# An antibody Fv against a Streptococcus suis ATP-binding membrane protein

## The starting interface

The starting design is an antibody Fv that sets loops from both chains against an ATP-binding membrane protein of Streptococcus suis, possibly a single domain of it.

Target: MIIWLNGPFGVGKTTLANILHKRIENSYLYDPELLGDFLQHQLPQTVCPEDFQDYSVWRQSTYKIVFNLATKTDKIIIIPMTIYKKEYYQEIIQQLMQDKIPLEHYILLADKTTQPFWNV

Starting design: VH: EVQLVESGAEVKKPGSSVKVSCKASGDTFSWSTFSWVRQAPGQGLEWMGGIIPIYDLANYAQKFQGRVTITADESTSTAYMELSSLRSEDTAVYYCARARFVVDSSRLILAGIDVWGQGTTVTVSS VL: QSALTQPASVSGSLGQSVTISCTGSSSDVVGFVFVSWYQQHPGKAPNLMIYDTNRASGVSNRFSGSKSGNTASLTISGLQAEDEADYYCSSSGFVNRRVFGGGTKLTVL

In silico complex, binder last:
Amino acid sequence: MIIWLNGPFGVGKTTLANILHKRIENSYLYDPELLGDFLQHQLPQTVCPEDFQDYSVWRQSTYKIVFNLATKTDKIIIIPMTIYKKEYYQEIIQQLMQDKIPLEHYILLADKTTQPFWNV
Amino acid sequence: EVQLVESGAEVKKPGSSVKVSCKASGDTFSWSTFSWVRQAPGQGLEWMGGIIPIYDLANYAQKFQGRVTITADESTSTAYMELSSLRSEDTAVYYCARARFVVDSSRLILAGIDVWGQGTTVTVSS
Amino acid sequence: QSALTQPASVSGSLGQSVTISCTGSSSDVVGFVFVSWYQQHPGKAPNLMIYDTNRASGVSNRFSGSKSGNTASLTISGLQAEDEADYYCSSSGFVNRRVFGGGTKLTVL
Repeated sequence: MIIWLNGPFGVGKTTLANILHKRIENSYLYDPELLGDFLQHQLPQTVCPEDFQDYSVWRQSTYKIVFNLATKTDKIIIIPMTIYKKEYYQEIIQQLMQDKIPLEHYILLADKTTQPFWNV
Repeated sequence: EVQLVESGAEVKKPGSSVKVSCKASGDTFSWSTFSWVRQAPGQGLEWMGGIIPIYDLANYAQKFQGRVTITADESTSTAYMELSSLRSEDTAVYYCARARFVVDSSRLILAGIDVWGQGTTVTVSS
Repeated sequence: QSALTQPASVSGSLGQSVTISCTGSSSDVVGFVFVSWYQQHPGKAPNLMIYDTNRASGVSNRFSGSKSGNTASLTISGLQAEDEADYYCSSSGFVNRRVFGGGTKLTVL
């Protein structure tokens, strides 16, 4: 089963992911940004776009890694990641649901009282 | 501040359809999630379906599958719910509602429906 | 599908405390992590009172939420006449899946 935490950048997805990981037994926190950072550091800018989400290899690899985590473990997979284009959503989140993987998708919004907290 | 304003009350005949609008004011319409929840007279709250406007992604309760269509128009910040093949048991108040998760300044989680429309009364009678 | 069980009614006298329970099935552990409570007066839209275990903005400190296992509880202390309303629990699930309890009518005696 997958819990996908989506929403605008800087809205608190990572903090919520850590809270869920503490509250849900047998859960695993997967951070797709680590793969993105790796690809951007290893590859020249002519290959990896300035935003790694625009790179098809990142999207395809993220889908495959999450699919394997969800199918080869009995853990609840928690994923804090913004997906900001419909096409990218279709390639990753929608594809996982079409593969019949149980997936819960939450969209976070910050209010005025939470934004200063995240900028510290 | 987000407000949800629904379209006016409607009287419909059995077999017809109704389309209720929900105008959102404030920011973040595209990233919001909207639910449609109805309440028949003297009954509880019944979730019908919801939509994520940024993806044009709708999902429906099994009970309403095939009769309900939920859409969103980002340019006007308006969500819509259309219910077809109306029956007398569809007489209810229809609420639009924003559902979200947030983490507030104290690291607490706001999870649920934080904004409700005023409700649209739909009466189905012959 | 998941179901949330609430008592159909509860009652209490002015100034007393009441507790309304909301019980999910064991299969709803993930969905039950985030339980919210709504108050609805007759002829009005529901209002968010409690999210998780915290009060929504502007809600009196007489209202408190708690949870243990698959049971969430709403406690109202110092009952007042205006607390007479219907109360709904809800668990958040996937974006397009909401589960509401059947509702509890609170009568203030």

All structures and effects on binding here are computed predictions, not measurements. Numbering runs sequentially along each chain.

Heavy W31 lies against target G7, P8, T82 and I107, while heavy Y55 hydrogen-bonds to target N6 and the I83 backbone. In CDR-H3, heavy F101 touches target Y106 and L108 and pairs backbones with L109. Light F34 covers target L16 and L20, and light D52 forms a salt bridge with target R23.

Each mutant is built on, and compared with, the best design so far, called the parent.

## CDR-L3, CDR-H2 and CDR-L1

What does light F94A do in CDR-L3?

Result: Predicted affinity increases greatly, and this mutant becomes the parent. Phenylalanine only grazes target L103, E104 and Y106, whereas alanine nestles against E104 and Y106. The heavy chain also gains contacts with target N6, I83 and K86, though heavy Y55 leaves target H105 and light V33 leaves target R23. A small side chain probably lets the loop settle closer to the target strand.

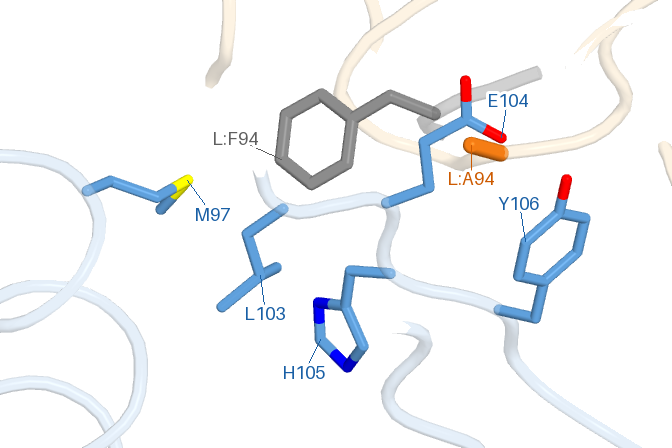
Light F94A beside target L103, E104 and Y106, with the old side chain gray, the new one orange and target residues blue. In every panel, a dashed line is a polar contact in that particular model; the discussion ignores those that don't recur across predictions.

How does heavy N59Q, a longer amide in CDR-H2, fare?

Result: It is predicted to weaken binding. Asparagine skims target Y89 and M97; glutamine hydrogen-bonds to Y89, but heavy L57 loses target Q90. The new bond may not repay the disturbed packing nearby.

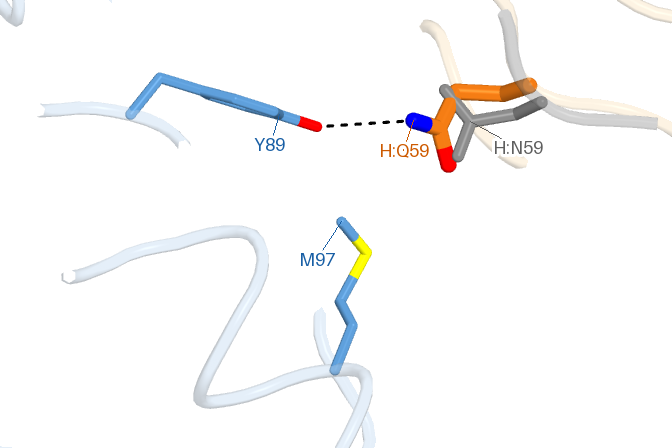
Heavy N59Q with target Y89 and M97.

What follows from light V29W in CDR-L1?

Result: Predicted affinity is about the same, so the parent stays. Valine brushes target I24, while tryptophan rests on I24 and I76. Heavy V103 meanwhile loses target T15, and the extra bulk brings no evident net benefit.

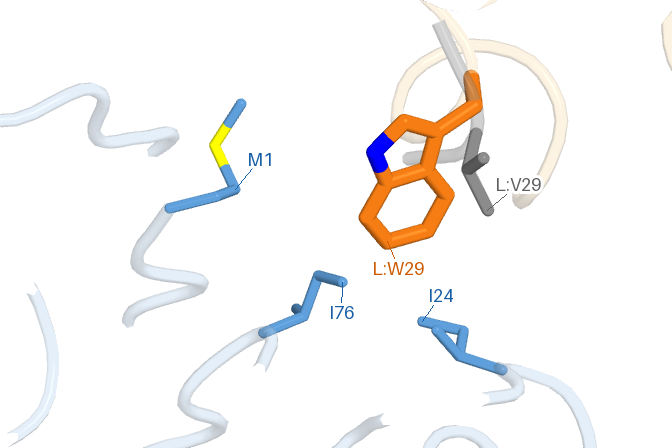
Light V29W with target M1, I24 and I76.

## Around CDR-H1

What happens when heavy W31Y exchanges one aromatic for another?

Result: Predicted affinity decreases sharply. Tryptophan spans target N6, G7, P8, T82 and I107; with tyrosine, the complex cannot be modelled reliably. A single ring may be too small to cover this patch, where glycine and proline offer a surface suited to a broad, flat side chain.

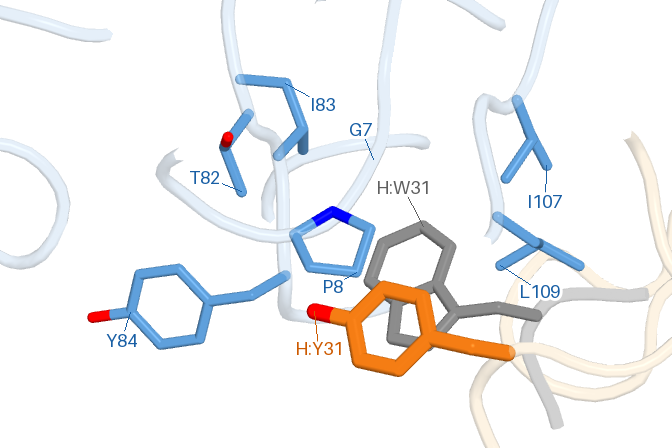
Heavy W31Y with target G7, P8, T82 and I107.

And heavy W31A, at the same position?

Result: It is predicted to weaken binding greatly. Again no dependable binding arrangement emerges, so new contacts cannot be read. A methyl group presumably cannot replace the packing of tryptophan's double ring.

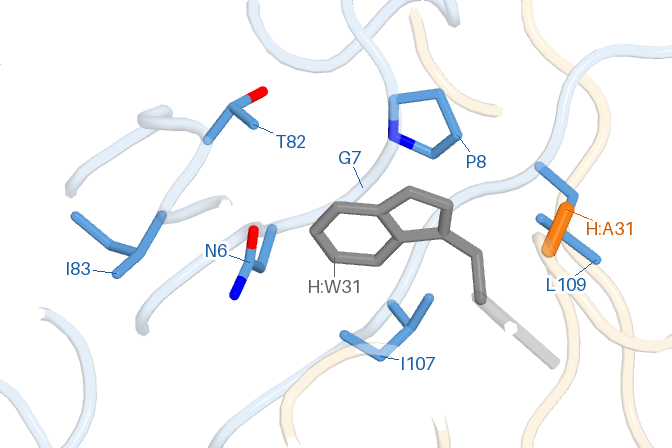
Heavy W31A overlaid on the parent's pose, with target N6, G7, P8, T82 and I107.

What about heavy W31A together with light R97Q in CDR-L3?

Result: Predicted affinity decreases steeply, and the Fv's placement is uncertain. Besides the tryptophan, the pair removes the charge behind light R97's salt bridge to target E104. Heavy W31A alone already causes a large drop, so the effect of light R97Q is unknown.

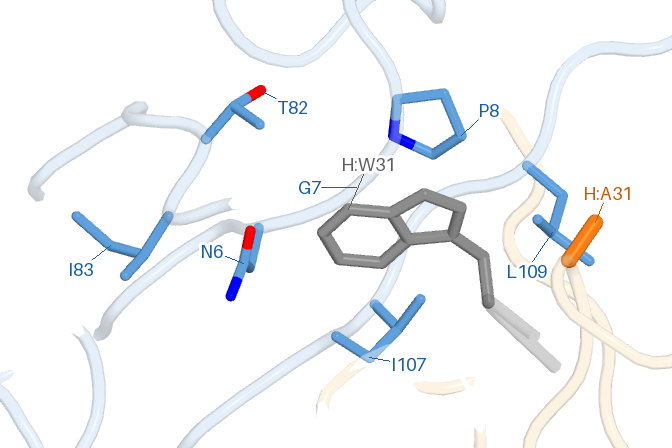
Heavy W31A in the double mutant, overlaid on the parent's pose, with target G7, P8, T82 and I107.

## CDR-H2 and CDR-H3

How does heavy I54R, which adds a charge to CDR-H2, compare?

Result: Predicted binding is essentially unchanged, and the parent is kept. Isoleucine hardly reaches target Y84, while arginine lies against it and hydrogen-bonds to its backbone. The cost of ordering a long, flexible side chain may cancel that gain.

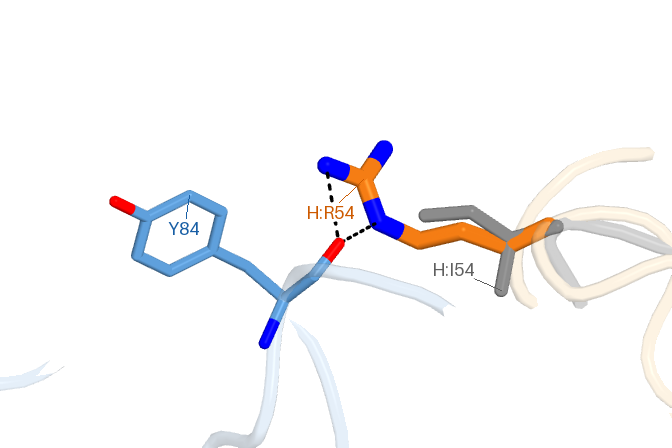
Heavy I54R with target Y84.

What is the effect of heavy F101A in CDR-H3?

Result: Predicted affinity holds roughly level, so the mutation is not carried forward. Alanine gives up target Y106 but keeps L108 and the backbone bond to L109, and adds one to I107. Heavy R100 also gains a hydrogen bond to the target L109 backbone. These bonds may make up for the missing ring.

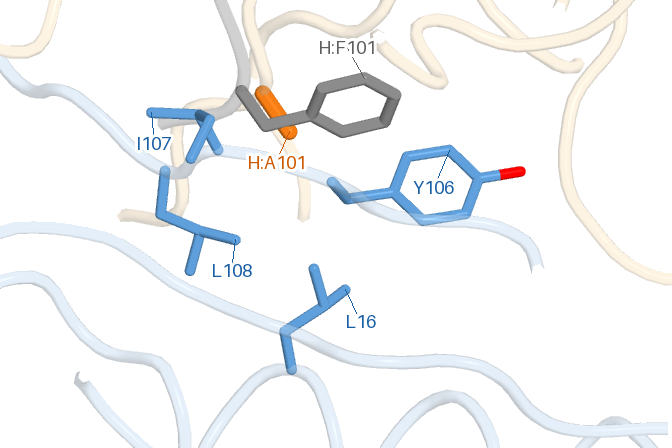
Heavy F101A with target L16, Y106, I107 and L108.

## The light-chain loops

Back in CDR-L3, what does light A94H do?

Result: It is predicted to weaken binding, so alanine stays. Histidine meets target H105 instead of E104 and Y106. Heavy I109 gains target I19, but light N96 loses target M97, and heavy W31 and L57 lose target N6 and Q90 respectively. As with phenylalanine, a ring here seems to hinder the seating of both chains.

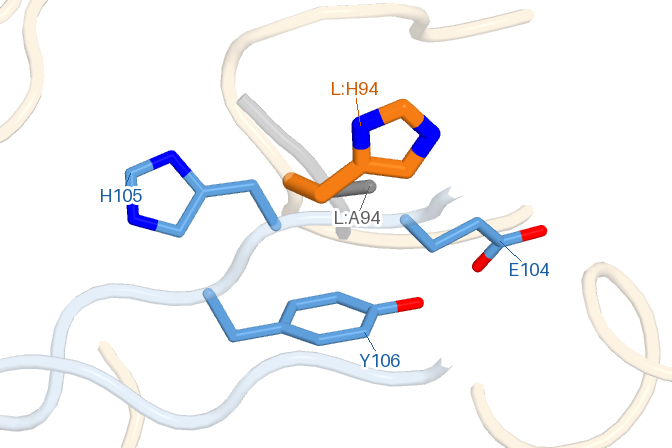
Light A94H with target E104, H105 and Y106.

How does light G31R in CDR-L1 fare?

Result: Predicted affinity scarcely moves, and the parent stands. Neither residue makes lasting contact with the target, which probably explains the tolerance. Elsewhere, heavy R107 picks up target I19, while contacts with target T15 and I3 slip away.

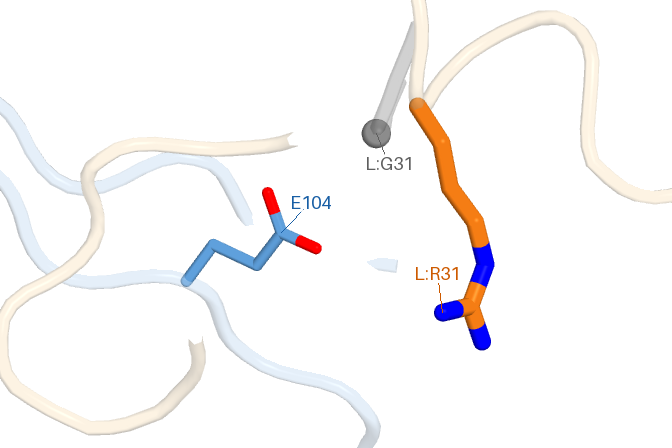
Light G31R with target E104.

What comes of light G93I in CDR-L3?

Result: Predicted affinity decreases. Both residues merely skim target Y106, so the local contacts do not explain it. The loop may need glycine's flexibility, or the new approach of heavy R107 to target K22, both positive, may carry a cost.

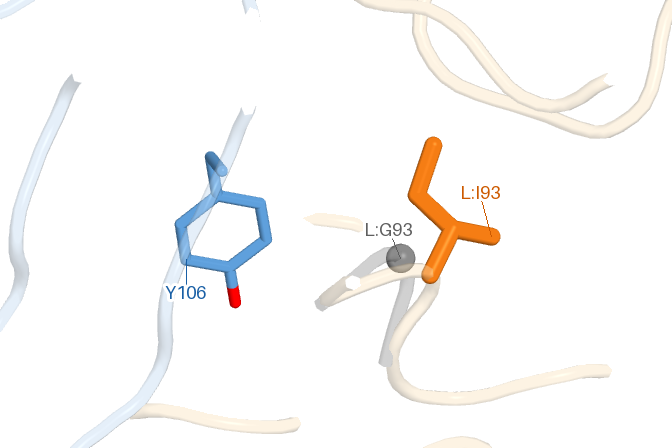
Light G93I with target Y106.

## CDR-H3 and the wider interface

What do heavy V103W and heavy I109N do together in CDR-H3?

Result: Predicted binding stays much the same, and neither is kept. Valine touches target T15 and L16; tryptophan reaches G12, L16 and I19 and pairs backbones with target L109. Asparagine hydrogen-bonds to target D111, where isoleucine has no stable partner. Heavy D104 also moves near target D111, and repulsion between these acids may offset the gains.

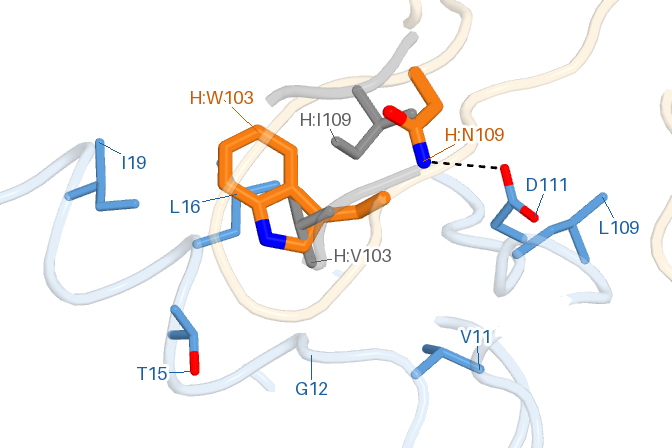
Heavy V103W and I109N with target G12, L16, I19, L109 and D111.

How does heavy L57I in CDR-H2 combine with heavy R100A in CDR-H3?

Result: The pair is predicted to strengthen binding and becomes the parent. Isoleucine keeps leucine's contacts with target K86, Y89 and Q90. Alanine retains little of arginine's contact with target L109, but heavy V102 now meets that residue and heavy F101 reaches target L16. CDR-H3 may fit this hydrophobic surface better, though neither mutation can be credited alone.

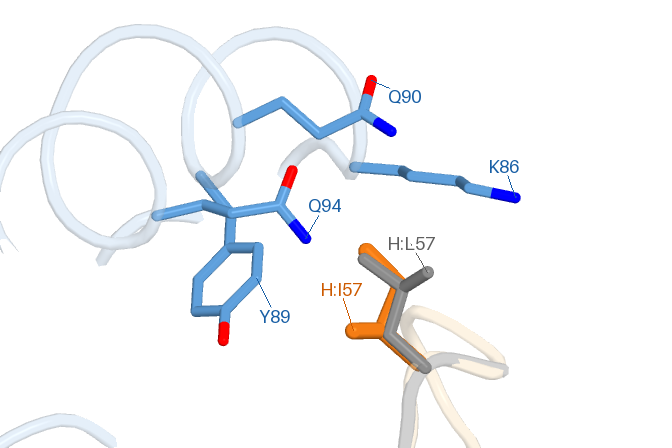
Heavy L57I with target K86, Y89 and Q90.

On this parent, what does heavy F101L do?

Result: Predicted affinity increases, and the mutation is carried forward. Leucine drops target I107 but keeps L16, Y106, L108 and the backbone bond to L109. Heavy R98 gains a hydrogen bond to the target T113 backbone, heavy V102 meets target T114, and heavy L110 meets target F117. Alanine's neutral showing on the earlier parent suggests the ring is dispensable; leucine may preserve hydrophobic packing while giving the loop room to settle.

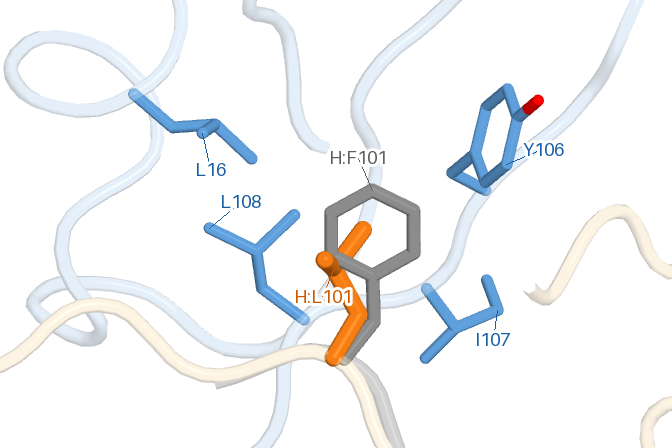
Heavy F101L with target L16, Y106, I107 and L108.

What about heavy T33L in CDR-H1 with light Y51L in the framework?

Result: Together they are predicted to weaken binding, so the parent stays. Threonine rests on target I107 and tyrosine brushes target F117 and W118, but neither leucine holds a contact. Despite some gains in CDR-H3, heavy T28 and R98 lose target T113, and heavy L101 loses target L16. Either mutation, or both, could be responsible.

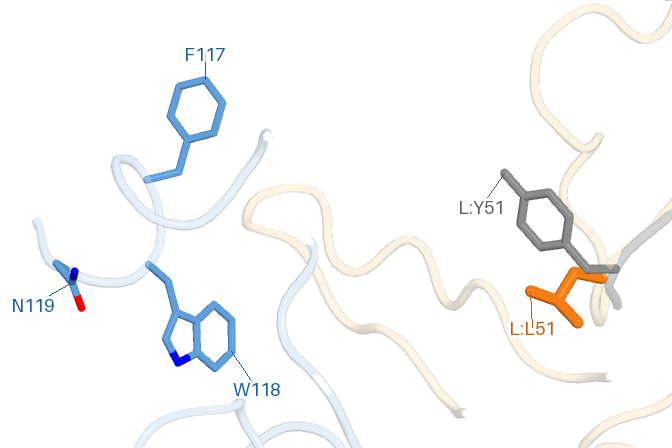
Light Y51L with target F117, W118 and N119.

## The whole interface

The best design carries light F94A with heavy L57I, R100A and F101L. It is predicted to bind far more strongly than the start, with a confidently modelled interface.

Final design: VH: EVQLVESGAEVKKPGSSVKVSCKASGDTFSWSTFSWVRQAPGQGLEWMGGIIPIYDIANYAQKFQGRVTITADESTSTAYMELSSLRSEDTAVYYCARAALVVDSSRLILAGIDVWGQGTTVTVSS VL: QSALTQPASVSGSLGQSVTISCTGSSSDVVGFVFVSWYQQHPGKAPNLMIYDTNRASGVSNRFSGSKSGNTASLTISGLQAEDEADYYCSSSGAVNRRVFGGGTKLTVL

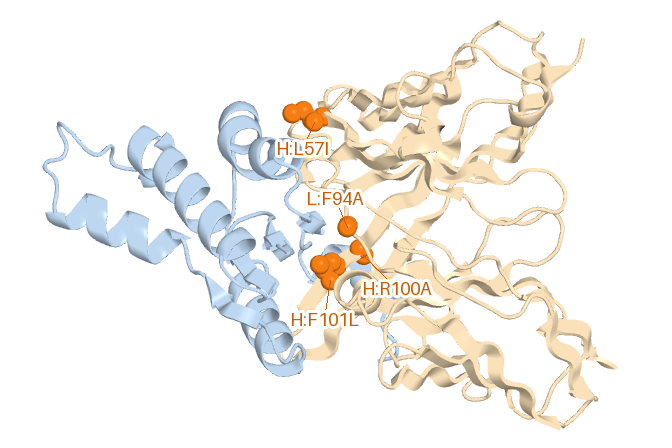
The final complex, with the target pale blue, the binder pale orange and side chains that differ from the start as orange spheres.

The predictions favor a binder that grips the target stretch from L103 to L109 with both chains, using backbone hydrogen bonds and compact side chains. That means alanine at light 94, glycine at light 93 and leucine at heavy 101, with heavy A100 and I57 favored as a pair.

They also favor a broad aromatic at heavy 31, where tryptophan covers target G7 and P8. Heavy Y55's hydrogen bonds and the salt bridges from light D52 and R97 to target R23 and E104 support the modelled interface, although none is tested alone.

The changes to avoid, on these predictions, are shrinking heavy W31, placing a ring at light 94, enlarging light G93, lengthening heavy N59, and putting leucines at both heavy 33 and light 51. An added contact or hydrogen bond does not by itself raise predicted affinity; this target seems to prefer side chains that let the surrounding loops fit closely.